# Designing a minibinder against a Bacillaceae cupin domain-containing protein

A phenylalanine ends the chain of the target, a cupin domain-containing protein from Bacillaceae, and both helices of the starting minibinder lie against it. Around it, target strands and loops present a mix of nonpolar and charged side chains.

Target sequence: ERGIANPSIQTLKVLAKNLDIPTFMFFLEETNTSDLVVRKNERKKMIVDNLSYELLSPDFKGNLATVIMNVPPNTTSSEKLLAHKGEEIALILEGKIKIYLSEEEYILEKGDSVKIPTNLRHKWENTFNQNAVVLFSVTPPIF

Starting binder, 64 residues: NREKQLEFLEEFEENMVEQLEEMEEEEEEAEDEEESEELMEEFEEQIEYYFEFYIKMQKALLKQ

Computed backbone of the complex, before any changes:
Amino acid sequence: ERGIANPSIQTLKVLAKNLDIPTFMFFLEETNTSDLVVRKNERKKMIVDNLSYELLSPDFKGNLATVIMNVPPNTTSSEKLLAHKGEEIALILEGKIKIYLSEEEYILEKGDSVKIPTNLRHKWENTFNQNAVVLFSVTPPIF
Amino acid sequence: NREKQLEFLEEFEENMVEQLEEMEEEEEEAEDEEESEELMEEFEEQIEYYFEFYIKMQKALLKQ
């Protein structure tokens, strides 16, 4: 049985007319578009075990988040391979970095990308002499 | 930079709680024991994933 406690479309139309606003405005969330822009110097940032993470999206709300991960030489993203809900796509922006995908490993270079399906065990490791920069987006936003 | 790290952690924490609550609800809505067990295993793996990073982030901020 569907709930009847919600206002009907007709009720919303009456409210819109009496408030001198179009009916469709009741279905739109107000967004200040300046809240959608993230400037480089305003990124939320975290540093853990020499890795740095910068959030390119305004927050982790919604269905998508994008993060830049800076991985210094001889640094790994985790001690063991981990899986999480959400699928992600990563792009190497600078340097070289190794990714472990389940039982396989791959070396990725600037310009290379990889898709990591939901629940696939993985980790990143920089075994090279240069800082690596990885951009990744994930949905749902579980990093 | 400490302020930006606190903001990052706050956003991470809010999302972590939301995602774990959604997974718990999915497990409670499982249709049989096999599905319930599979979802519980995914839930436990997700908790391990989050604690790998969340605890490290908290410790990093306390040292600053």
């Amino acid at each position: 049985e569907r709930g009847i406690a919600n206002p009907s479309i007709q009720t919303l139309k009456v409210l819109a007319k009496n408030l001198d606003i179009p009916t469709f405005m009741f279905f739109l969330e107000e967004t200040n578009t300046s809240d959608l822009v993230v400037r480089k110097n305003e990124r939320k940032k975290m540093i853990v075990d020499n890795l740095s993470y910068e959030l390119l999206s305004p927050d982790f709300k919604g269905n998508l988040a994008t993060v830049i991960m800076n991985v210094p030489p001889n640094t790994t993203s985790s001690e063991k391979l981990l899986a999480h809900k959400g699928e992600e796509i990563a792009l190497i922006l600078e340097g070289k970095i190794k990714i472990y995908l389940s039982e396989e490993e791959y070396i990725l270079e600037k310009g290379d990308s990889v898709k990591i399906p939901t629940n696939l065990r993985h980790k990143w490791e920089n075994t090279f002499n240069q800082n690596a920069v990885v951009l990744f987006s994930v949905t749902p936003p579980i990093f | 930079n400490r302020e930006k790290q606190l903001e990052f952690l706050e956003e991470f924490e809010e999302n972590m709680v939301e995602q774990l609550e959604e997974m718990e609800e999915e497990e409670e809505e499982a249709e049989d024991e096999e599905e319930s067990e599979e979802l519980m295993e995914e839930f436990e793996e997700q908790i391990e994933y989050y604690f790998e990073f969340y605890i490290k982030m908290q410790k990093a901020l306390l040292k600053q």

The structures here are predictions, and every binding outcome is inferred from them without any measurement. Each design is built on the best one so far, called the baseline, and compared with it.

## 1. E11D

Binder E11, in helix 1, lies against target K44, D59 and F60 and forms salt bridges with K44 and K61. Shortening it to aspartate leaves predicted affinity about the same. D11 keeps the packing and the K44 bridge but loses K61, which suggests that this bridge is dispensable. The baseline keeps E11.

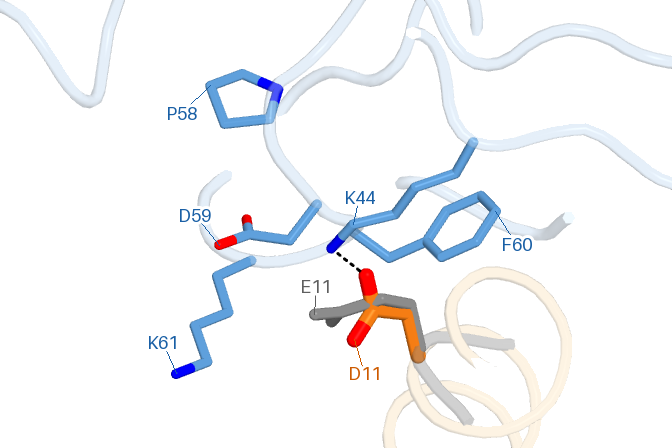
Binder E11D near target K44, D59, F60 and K61, with the old side chain gray, the new one orange and target residues blue. The close-ups each come from a single predicted structure, whose polar contacts are dashed; the description keeps to bonds found in a majority of the models.

## 2. E52H

Histidine replaces binder E52, which rests on target S78 and L82 from helix 2. The predicted effect is neutral. H52 finds no lasting partner, and binder M57 leaves target V48, so these contacts seem to contribute little. E52 stays.

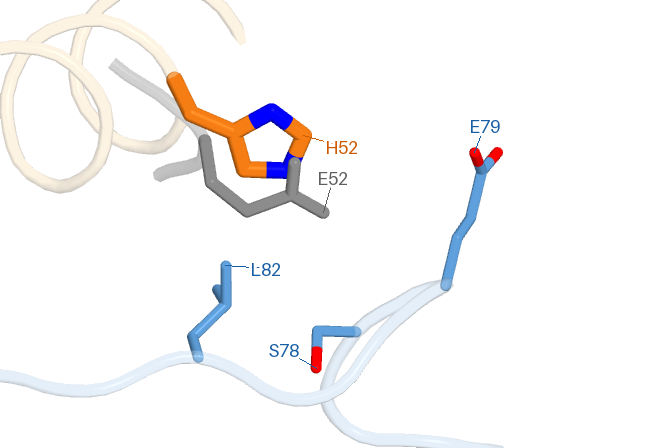
Binder E52H beside target S78, E79 and L82.

## 3. K4L and F53M

Binder K4 hydrogen-bonds to the backbones of target N41 and K45, while binder F53 touches target L82. Changing them to leucine and methionine, respectively, is computed to be favorable.

L4 loses the N41 bond but keeps the one to K45, which needs only main-chain atoms. M53 now meets target F143. Nearby, binder K56 trades its salt bridge with target D49 for a hydrogen bond to the target S77 backbone, and binder M57 loses target V48. Flexible methionine may fit well against the F143 ring, but neither substitution is tested alone. Both enter the baseline.

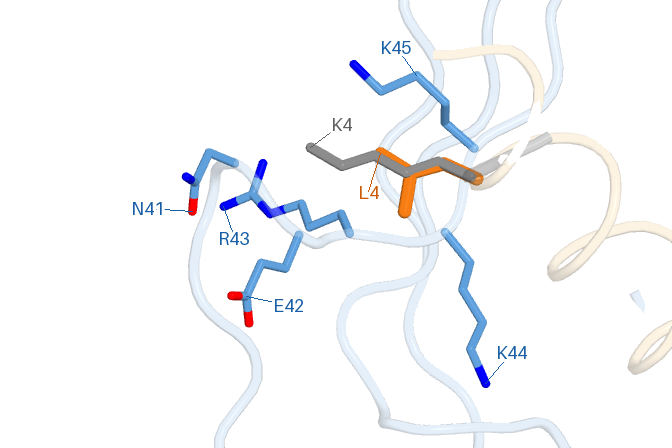
Binder K4L alongside the target stretch from N41 to K45.

## 4. K63R

Binder K63, near the end of helix 2, only grazes target D49. With arginine there, predicted affinity is essentially unchanged. R63 does form a salt bridge with D49, but a peripheral ion pair may gain little over contact with water. K63 is retained.

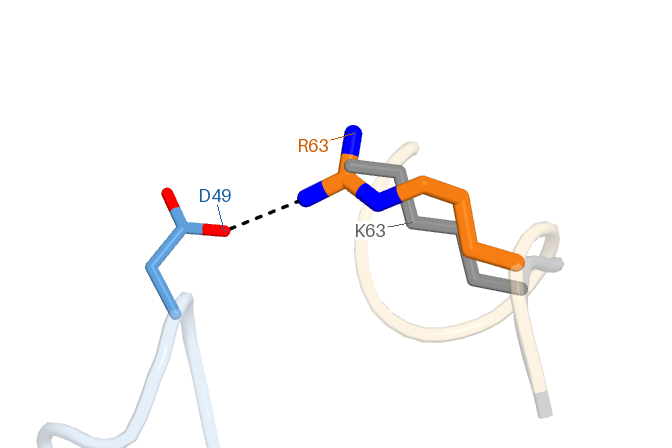
Binder K63R next to target D49.

## 5. E42K

This substitution reverses the charge of binder E42, a helix 2 residue in marginal contact with target N119. The design is expected to be a weaker binder. It has no reliably modelled placement, so its contacts cannot be read. Repulsion is a plausible cause, since this part of the helix faces the positive target residues K85 and R121. The baseline keeps its glutamate.

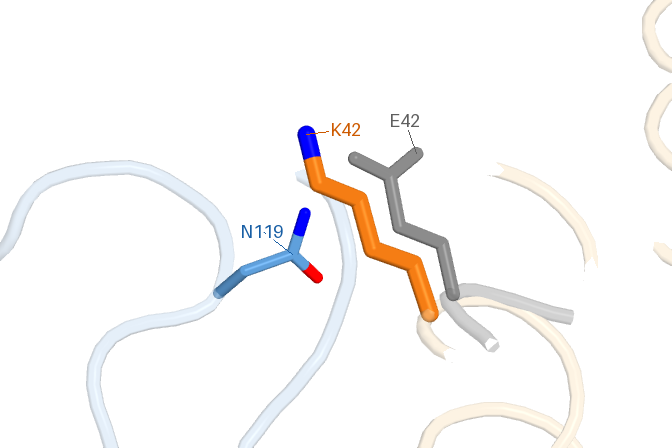
Binder E42K near target N119, with the variant laid onto the earlier design's pose.

## 6. N1D

Binder N1 sits in the opening loop with no persistent target contact. Aspartate here has a neutral predicted effect. D1 just brushes target K45, probably too loosely for the opposite charges to matter, and binder E48 picks up packing against target K80. The substitution is not kept.

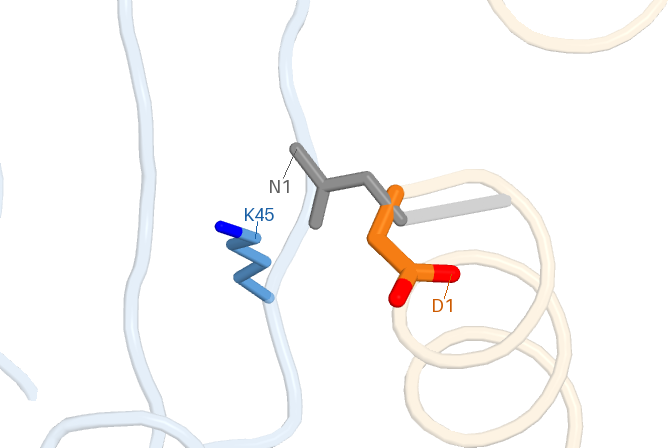
Binder N1D with target K45.

## 7. N1S

The same unengaged binder N1 now becomes serine. Predicted affinity stays level. S1 also lacks a stable partner, and together with N1D this suggests that the chain's first residue has little role in binding. N1 remains.

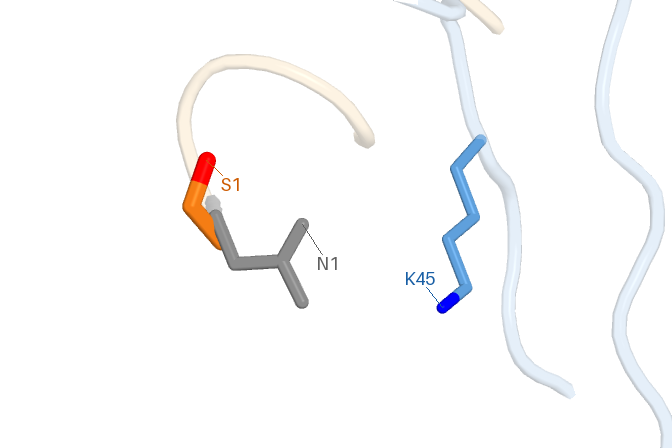
Binder N1S with target K45.

## 8. E14L and N15R

In helix 1, binder E14 pairs with target K61, while binder N15 touches target F60 and hydrogen-bonds to the target P141 backbone. Replacing them with leucine and arginine is expected to neither enhance nor reduce affinity.

R15 keeps the asparagine's contacts, L14 makes none that last, and the binder shifts. Among other changes, binder Q5 loses its hydrogen bond to target I47, while binder M53 reaches target V48 and binder K56 regains target D49. Gains and losses may cancel. Neither substitution is carried forward.

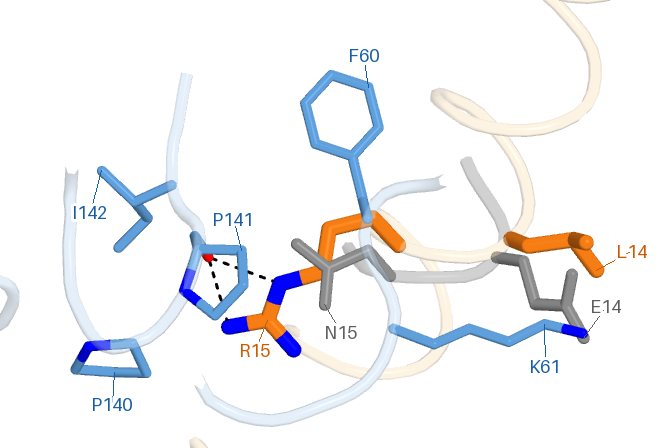
Binder E14L and N15R near target F60, K61, P141 and I142.

## 9. E45L

Leucine replaces binder E45, which forms a salt bridge from helix 2 to target R121. Predicted affinity is higher. L45 settles against target N119, binder E48 adds packing with target K80 and L82, and binder E52 also meets K80. A nonpolar side chain costs less to remove from water and may let the helix sit more snugly on these loops, outweighing the lost ion pair. L45 joins the baseline.

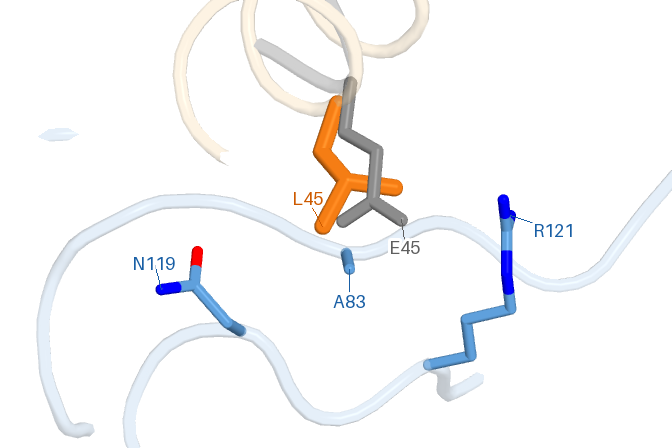
Binder E45L among target A83, N119 and R121.

## 10. F8M

Binder F8, in helix 1, nestles among target K44, K45, M46, Y53, L55, F60 and F143. Exchanging it for methionine is computed to be unfavorable. M8 reaches the same residues except target Y53, and binder Q5 no longer packs against target I47. A slim, flexible chain probably fills this pocket less well than a flat ring. F8 stays.

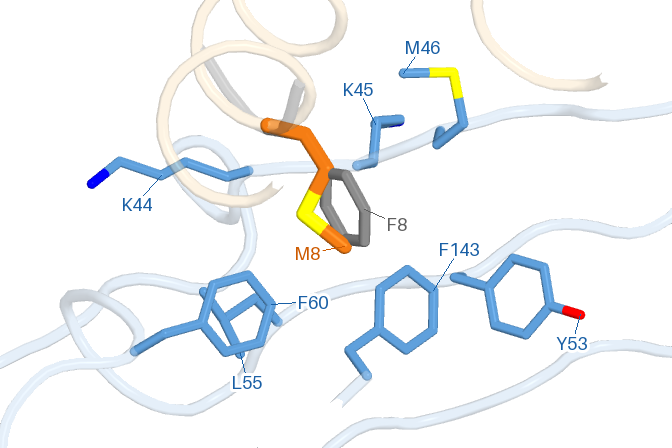
Binder F8M surrounded by target residues including M46, Y53, L55, F60 and F143.

## 11. F8L

Leucine now takes the place of binder F8 in that same pocket. The predicted effect is negative. L8 also misses target Y53, and binder E11 and E14 lose their bridges to target K61. New contacts elsewhere, such as binder L45 with target A83, do not compensate. Both replacements are hydrophobic, so the pocket appears to need the ring's reach or aromatic character too. The baseline retains F8.

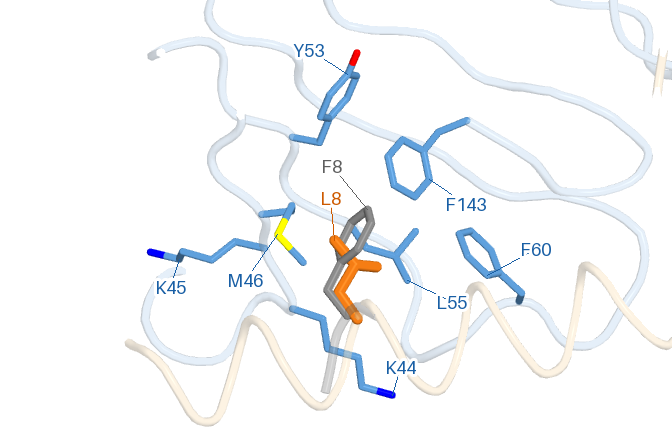
Binder F8L amid target M46, Y53, L55, F60 and F143.

## 12. E14H

Binder E14, the salt-bridge partner of target K61, becomes histidine. The design is expected to bind about as well as the baseline. H14 has no steady partner and binder E11 also loses K61, while binder E42 gains packing with target N119 and binder K63 pairs with target D49. As in designs 1 and 8, bridges to K61 seem to matter little. E14 is kept.

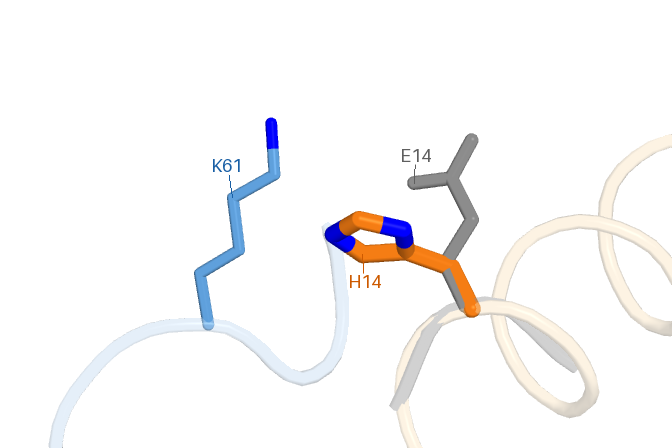
Binder E14H beside target K61.

## 13. F12D

Aspartate replaces binder F12, whose ring lies against target F143 from helix 1. Predicted affinity is much lower, and no dependable bound arrangement emerges. The likely cost is exchanging aromatic packing for a charge beside a nonpolar surface, though aspartate may also destabilize the helix. F12 stays.

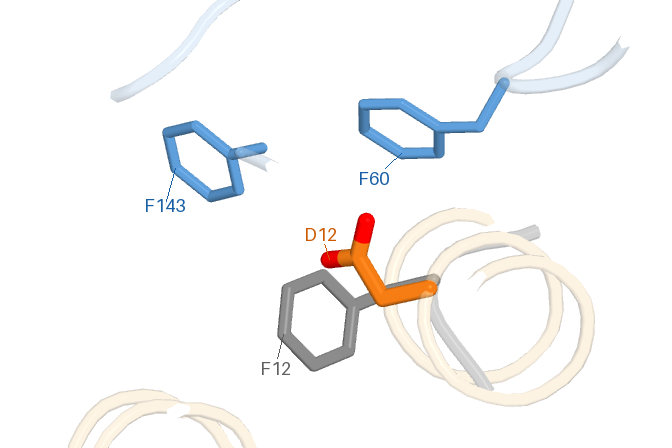
Binder F12D near target F60 and F143, with the variant superimposed on the earlier design's pose.

## 14. Q46T

Binder Q46, in helix 2, contacts target H84 and I142 and hydrogen-bonds to the target K85 backbone. Threonine here is expected to enhance affinity greatly.

T46 makes the same contacts, so they alone do not explain the gain. Elsewhere, binder Q19 gains packing with target P141 and binder E42 with target K85 and N119. Binder Y49 loses its hydrogen bond to target F143, and binder E48 its packing with target K80. The shorter side chain may let its neighbors approach the target more closely. T46 enters the baseline.

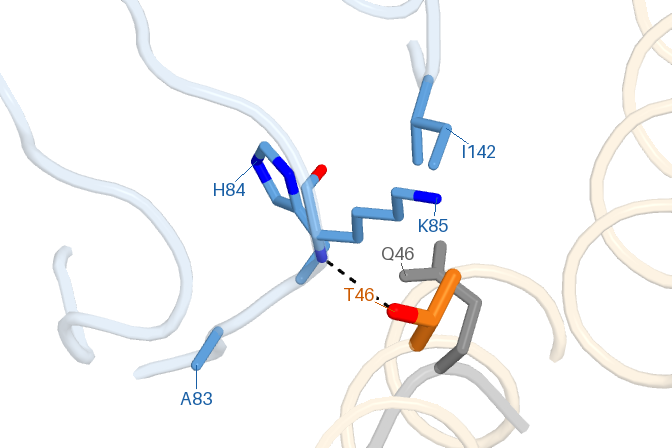
Binder Q46T among target A83, H84, K85 and I142.

## 15. L4Y and E42D

Binder L4 shares a backbone hydrogen bond with target K45. Binder E42 now lies against target K85 and N119 and hydrogen-bonds to T118 and N119. With tyrosine and aspartate in their respective places, the design is expected to be a weaker binder.

Y4 only skims K45, and the backbone bonds to K45 from binder positions 4 and 5 both disappear. D42 keeps just the N119 hydrogen bond. Tyrosine's bulk, aspartate's shorter reach or both could be responsible. Neither is adopted.

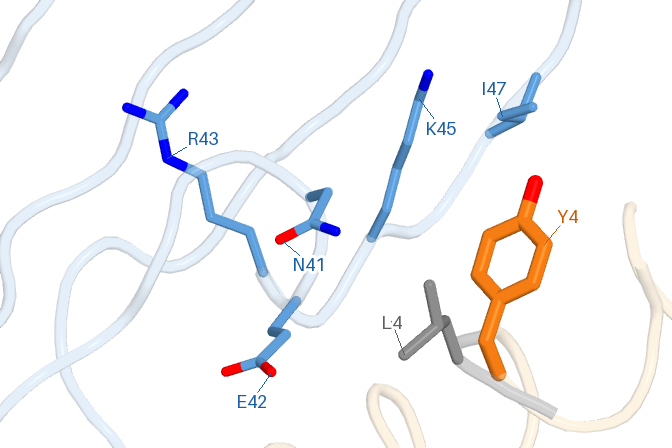
Binder L4Y near target N41, R43, K45 and I47.

## 16. T46P

Proline replaces binder T46, which touches target H84 and I142 and bonds to the target K85 backbone. The predicted effect is strongly negative, and the binder cannot be placed with confidence. Proline lacks both a hydroxyl and a backbone NH, so it probably removes the K85 bond and distorts helix 2. T46 is retained.

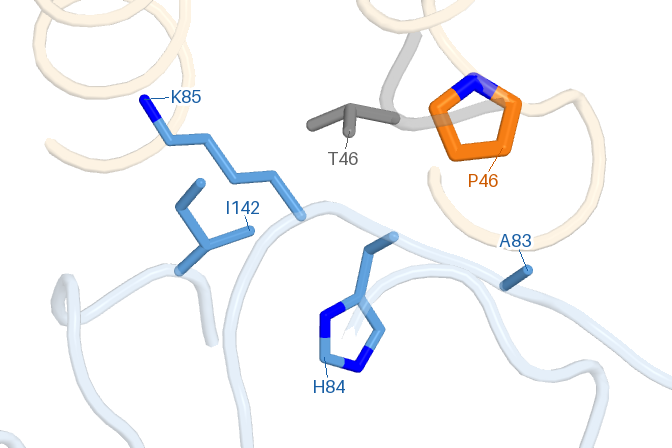
Binder T46P near target H84, K85 and I142, with the variant overlaid on the earlier design's pose.

## The final design

Design 14 is the best overall, carrying K4L, E45L, Q46T and F53M. Its predicted affinity is much higher than that of the starting binder, and its interface is modelled with confidence.

Final sequence: NRELQLEFLEEFEENMVEQLEEMEEEEEEAEDEEESEELMEEFELTIEYYFEMYIKMQKALLKQ

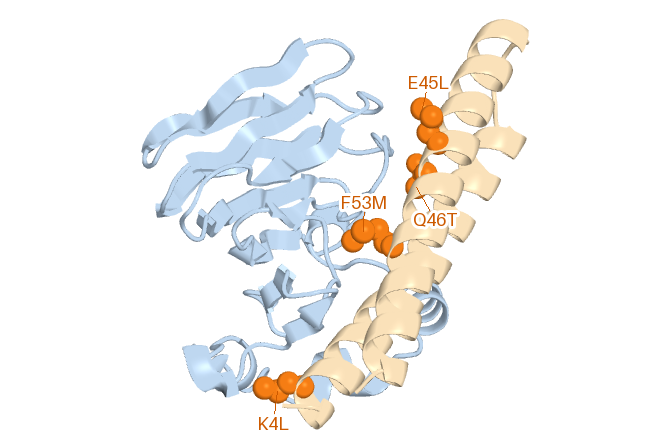
The final complex, with the target pale blue, the binder pale orange and side chains that differ from the start as orange spheres.

## What this target wants from a binder

On helix 1, the predictions favor phenylalanine at binder position 8, reaching target Y53, and at position 12, against target F143. On helix 2, they favor glutamate at 42, nonpolar leucine at 45 and compact, hydrogen-bonding threonine at 46, facing the target loops around H84 and N119. Binder L4 and M53 are favored as a pair. Binder Q5 and Y49 are also well embedded in the modelled interface, though neither is varied.

The predictions argue against methionine or leucine at binder position 8, aspartate at 12, lysine at 42, proline at 46, and Y4 combined with D42. The substitutions tried at binder positions 1, 11, 14, 15, 52 and 63 make little computed difference, suggesting that close fit counts for more here than peripheral salt bridges.